The binder covered a surface of a CENP-V/GFA domain-containing protein from leotiomyceta, made up of strand residues, a short helical patch and loops lying mostly near the target's C terminus. The starting design, a 72-residue minibinder, met this surface with its first two helices.

Target sequence: MPEGGCFCGKTRYKYTGDVQAAATCHCRDCQKITGSAFSTNIIVPGDGFEVLGGNPKKHTVKADSGNQITSNFCPECGSTMWREGDTFGTAKVIKVGTLDDPKALNDAKPGVELYAPERVNWVKPVDGAGQKQGMPDSQAV

Starting binder sequence: GLSPEEAAREAANEGTFRLAPVVLAPHRAAIKKDPGSKAGRKAIREMRAKLKKMFGDDADRAFERMMRLIRQ

All structures and outcomes were computed by prediction, and none was measured in a laboratory. Each variant was made from and compared with the template, meaning the best design up to that point.

## Variant 1: A11P

The A11P variant was predicted to bind the target less tightly than the template. Binder A11, in helix 1, had rested against target G128, whereas proline kept no stable contact. Backbone hydrogen bonds from binder A12 to target G128 and from binder M54 to target K132 also disappeared. Proline lacks an amide hydrogen and may have distorted the helix.

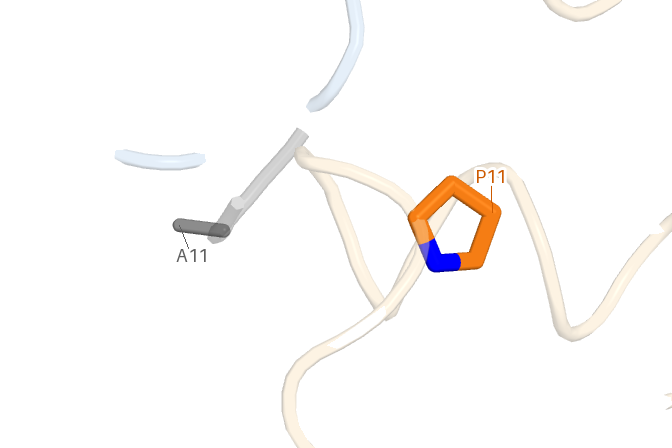
A11P, with the old binder laid onto the new pose, the old side chain gray and the new one orange; target residues, blue in close-ups, were too distant to draw. Here and below, any dashes link polar atoms that lie close in one sampled model; the discussion ignores those that don't recur across predictions.

## Variant 2: P21M

P21M was predicted to favor complex formation by a large margin. Neither residue at this helix 1 position made a lasting target contact, and binder L19 lost its packing against target A21, so the contacts did not explain the gain. Replacing a proline may have allowed a more regular helix. The variant became the template.

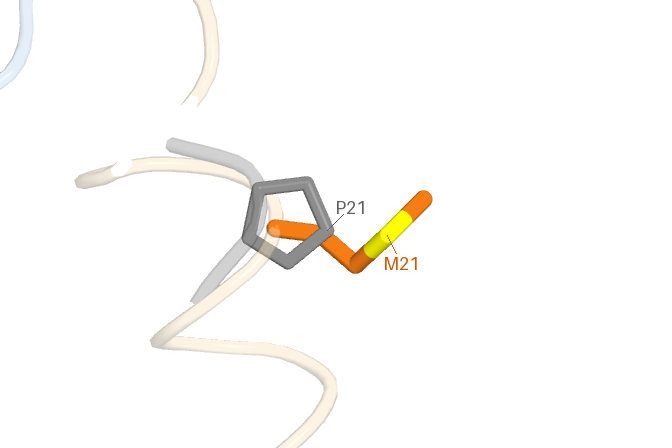
P21M, with no target residue near enough to draw.

## Variant 3: V22N

Here V22N sharply lowered predicted binding. Binder V22 had nestled against target Q20, I43 and F88, but the asparagine variant could not be placed with confidence. Its contacts were therefore unknown, although a polar amide would plausibly be a poor partner for the hydrophobic isoleucine and phenylalanine.

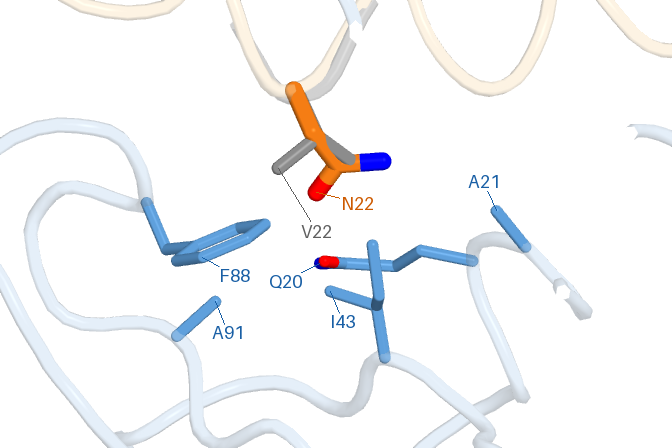
V22N with target Q20, A21, I43, F88 and A91.

## Variant 4: M54S

The M54S variant roughly kept its predicted affinity. Binder M54, in helix 2, had hydrogen-bonded through its backbone to target K132 and leaned on target D137. Serine also bonded to K132 but gave up the packing, suggesting that methionine's bulk was dispensable. The template retained M54.

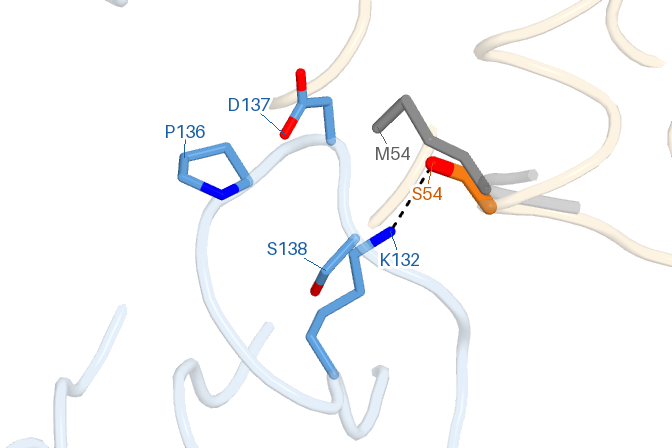
M54S with target K132, P136, D137 and S138.

## Variant 5: K53F

With K53F, modelled binding to the target dropped. Binder K53 had lain against target Q139. Phenylalanine spread across target D137, S138 and Q139 and added a main-chain hydrogen bond with Q139, so lost contacts did not account for the result. An aromatic ring may have been ill suited to this polar stretch of loop.

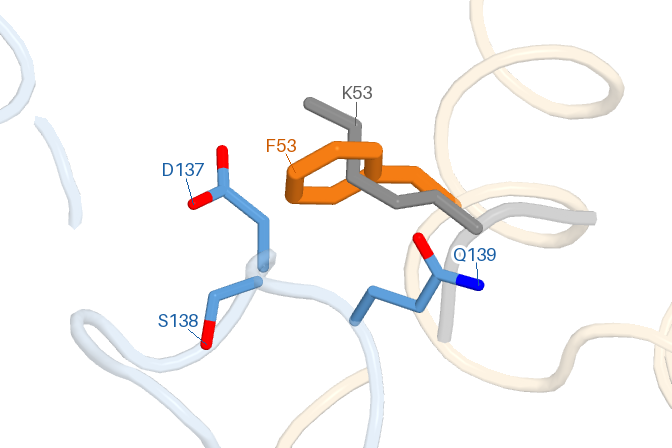
K53F with target D137, S138 and Q139.

## Variant 6: A12F

The complex with the A12F variant was predicted to be far weaker than that with the template. Binder A12 had shared a main-chain hydrogen bond with target G128. Phenylalanine found no persistent contact, and neighboring binder A11 also left G128. Because glycine permits a very close approach, the large ring probably could not fit without displacing helix 1.

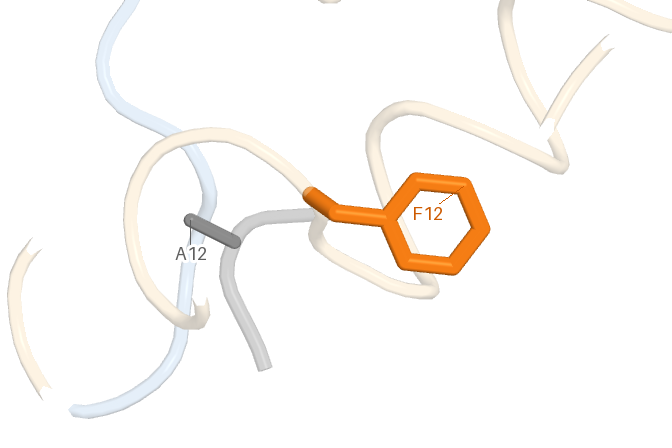
A12F, with the old binder overlaid on the new pose and no target residue within drawing range.

## Variant 7: A8G

A8G likely left complex formation about unchanged, according to the prediction. Alanine and glycine at this helix 1 position both only grazed target G128, so the methyl group apparently contributed little. The mutation was not carried forward.

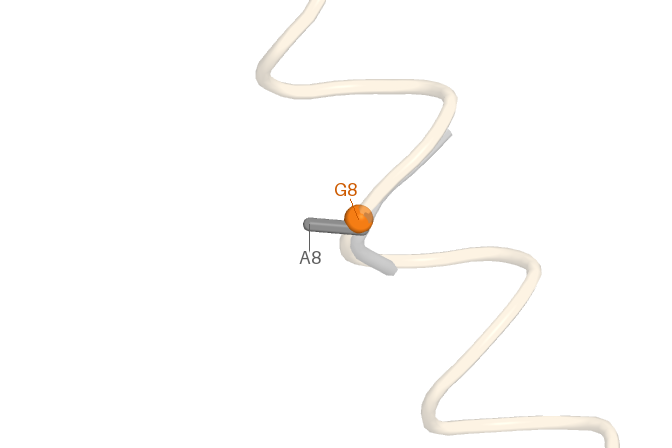
A8G, with no target residue close enough to appear.

## Variant 8: G15S

Here G15S greatly lowered computed binding. Binder G15 had lightly brushed target G111 and V112. Serine pressed against G111, while binder A11 and A12 lost their packing and hydrogen bond, respectively, with target G128. Even a small side chain seemed enough to prop helix 1 away from that loop.

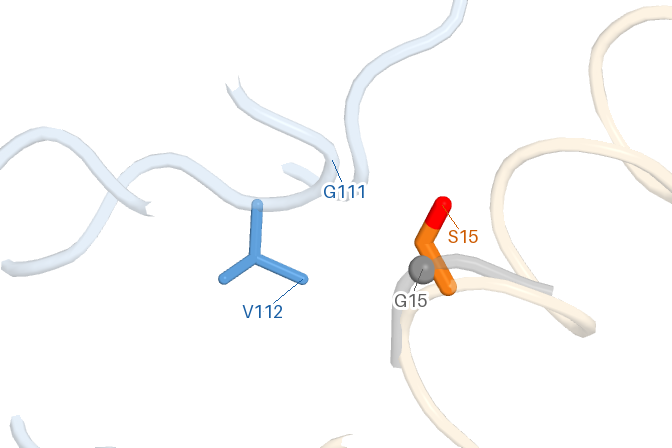
G15S with target G111 and V112.

## Variant 9: R18L

The R18L variant lost predicted affinity. Binder R18 had reached from helix 1 to hydrogen-bond with the backbone of target V19 and Q20, whereas leucine only skimmed target Q20 and A21. Its shorter side chain cannot donate hydrogen bonds, which probably explained the loss.

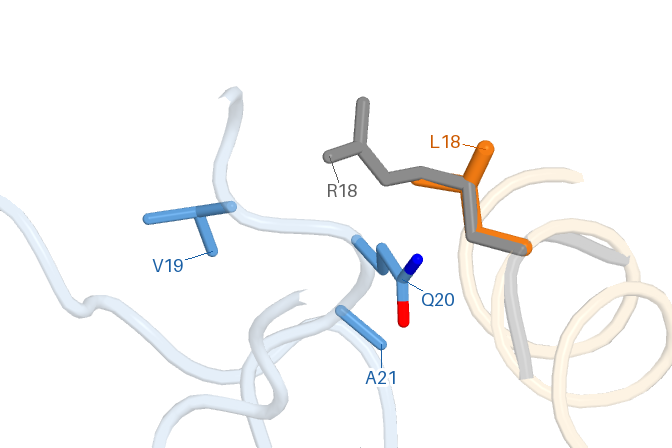
R18L with target V19, Q20 and A21.

## Variant 10: V23I

Given V23I, predicted binding rose. In the template, binder V23 had made only glancing contact with target T87, P136 and D137, and isoleucine settled against all three. Its extra carbon appeared to fill a small gap while preserving the branched, hydrophobic character of valine. This variant, which also carried P21M, became the template.

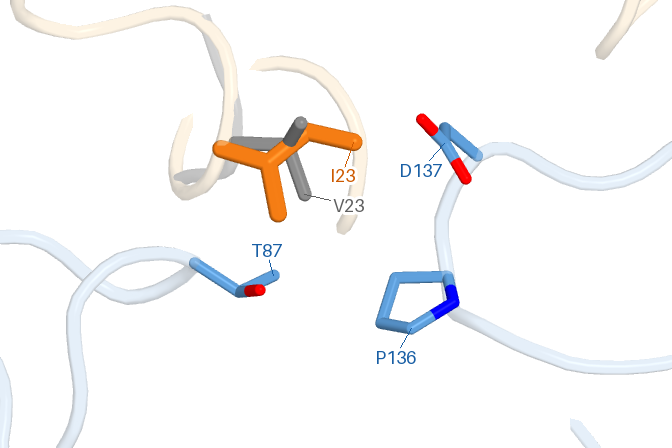
V23I with target T87, P136 and D137.

## Variant 11: A11N, A12S and R18Q

The variant combining A11N, A12S and R18Q was expected to bind far less tightly than the template. Binder N11 and S12 preserved the packing and main-chain hydrogen bond with target G128. Binder Q18 lost the bonds to the backbone of target V19 and Q20, and scarcely reached Q20 and A21. That change resembled R18L, but the effects of the three mutations could not be separated.

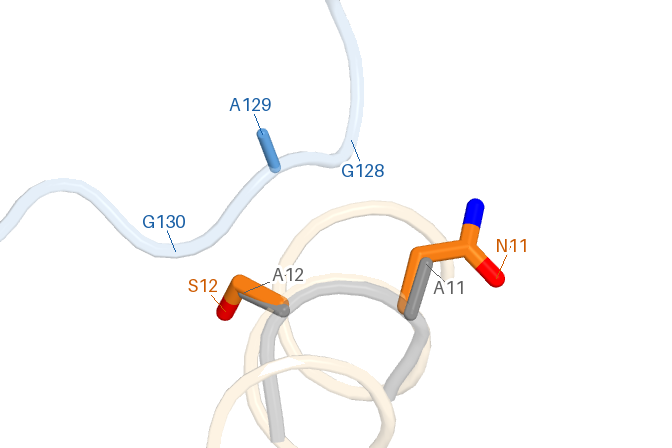
A12S and A11N with target G128, A129 and G130.

## Variant 12: A8E

A8E was predicted to leave complex formation essentially unaffected. Where binder A8 had hardly met target G128, glutamate packed against it and hydrogen-bonded to its backbone. It also brought a negative charge near target D127, and repulsion may have offset the new contacts. The template was unchanged.

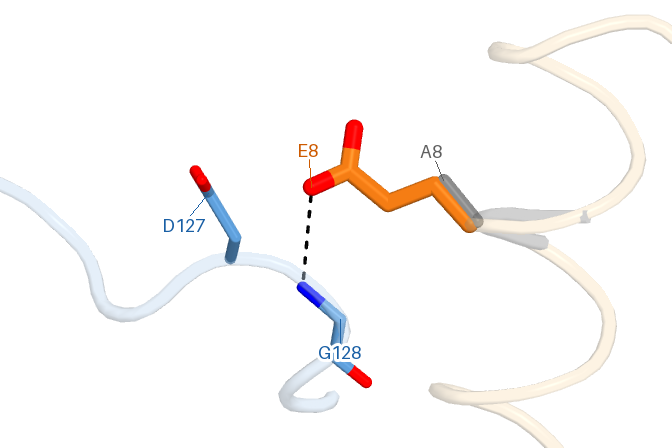
A8E with target D127 and G128.

## Variant 13: K50S, K53Y and M54V

Together, K50S, K53Y and M54V lowered modelled binding. Binder K50 had formed a salt bridge with target D137, whereas serine merely brushed target P136. Binder position 53 shifted from target S138 to M135 and P136, and V54 kept the backbone bond to target K132 while moving its packing from D137 to P136.

In helix 1, binder T16, L19 and I23 gained contacts with target K132, L114 and F88, respectively. Loss of the salt bridge may have outweighed these gains, but none of the mutations was tested alone.

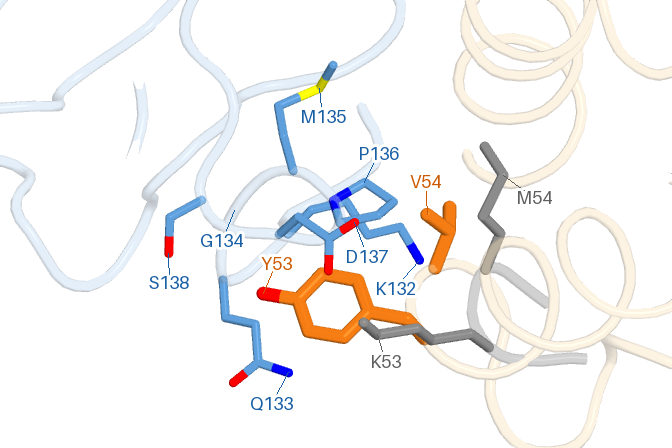
K53Y and M54V with target residues K132 through S138.

## Variant 14: K53Q

The K53Q variant kept about the same computed affinity. Binder K53 had rested on target S138, while glutamine lay against target D137 and hydrogen-bonded to its backbone. Binder K50 also gained packing against D137. These arrangements along the polar loop seemed nearly equivalent, and the template stayed as it was.

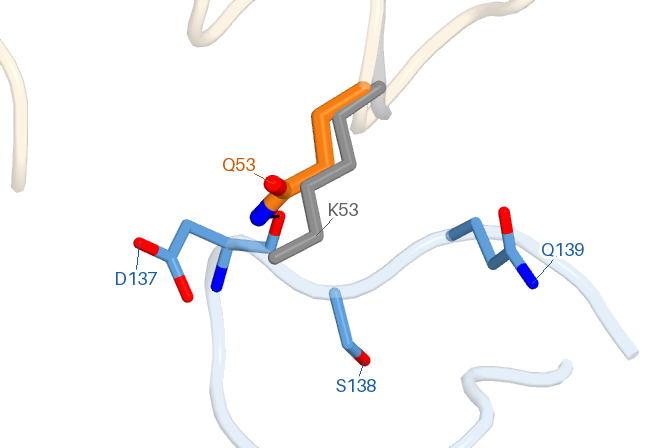
K53Q with target D137, S138 and Q139.

## Variant 15: A8V, A12Y and I23L

With A8V, A12Y and I23L, predicted binding dropped steeply. Binder L23 retained isoleucine's contacts with target T87, P136 and D137, but V8 and Y12 had no stable partner. Target G128 lost its bond to binder position 12 and its packing with A11, bonding to binder N13 instead. In helix 2, K50 and K53 gained packing against target D137, and K53 left target S138. The disruption around G128 echoed A12F, making the tyrosine a plausible but unproven cause.

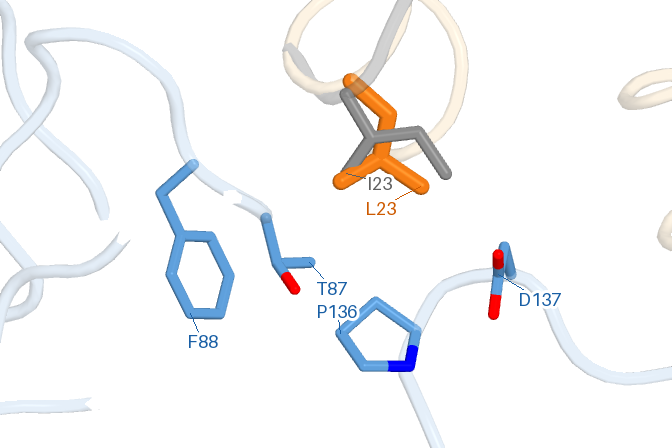
I23L with target T87, F88, P136 and D137.

## Variant 16: A8E, L19M and K53Q

The variant carrying A8E, L19M and K53Q was predicted to bind more tightly than the template. Binder L19 had sat against target V112 and P136, and methionine kept P136 while exchanging V112 for I43. Binder E8 bonded to the backbone of target G128, close to the like charge of D127. Binder Q53 left target S138 to bond with the backbone of D137, against which binder K50 gained packing.

A8E and K53Q had each been neutral alone, so the gain may have come from the flexible methionine reaching I43 or from the mutations acting together. L19M was not tested separately. All three were kept.

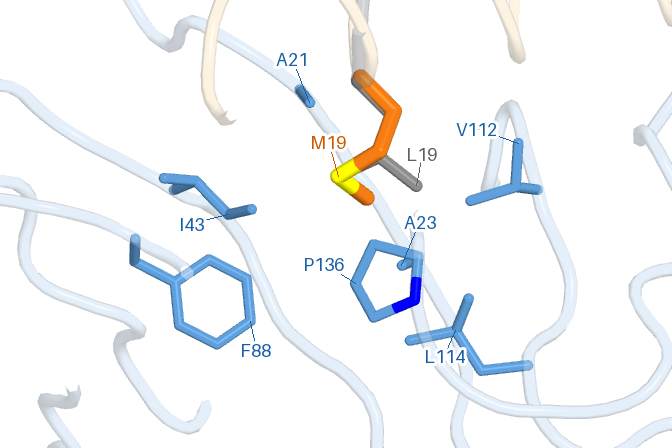
L19M with target A21, A23, I43, F88, V112, L114 and P136.

## The final design and the target's preferences

The best design overall carried A8E, L19M, P21M, V23I and K53Q. Its interface was modelled with confidence, and its predicted binding was far better than that of the starting design.

Final binder sequence: GLSPEEAEREAANEGTFRMAMVILAPHRAAIKKDPGSKAGRKAIREMRAKLKQMFGDDADRAFERMMRLIRQ

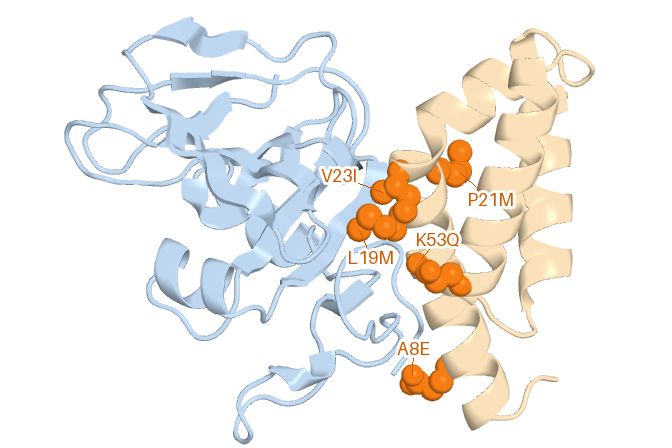
The final complex, with the target pale blue, the binder pale orange and side chains differing from the start as orange spheres.

The predictions favored a close approach of binder helix 1 to target G128 and G111, with alanine at binder positions 11 and 12 and glycine at 15. Further along, they favored arginine at 18 to bond with the backbone of target V19 and Q20. Hydrophobic binder residues M19, V22 and I23 covered the surface around target I43 and P136, and methionine was strongly preferred to proline at 21 despite making no lasting contact.

In helix 2, the favored designs paired binder K50 with target D137, had lysine or glutamine at 53, and kept a hydrogen bond from position 54 to target K132. Binder position 54 tolerated serine, and position 8 accepted alanine, glycine or glutamate.

The predictions argued against proline at binder positions 11 and 21, aromatic rings at 12 and 53, serine at 15, loss of arginine at 18 and a polar amide at 22. Added contacts alone did not ensure better predicted binding, and every variant that lost the hold of binder positions 11 and 12 on target G128 fared worse.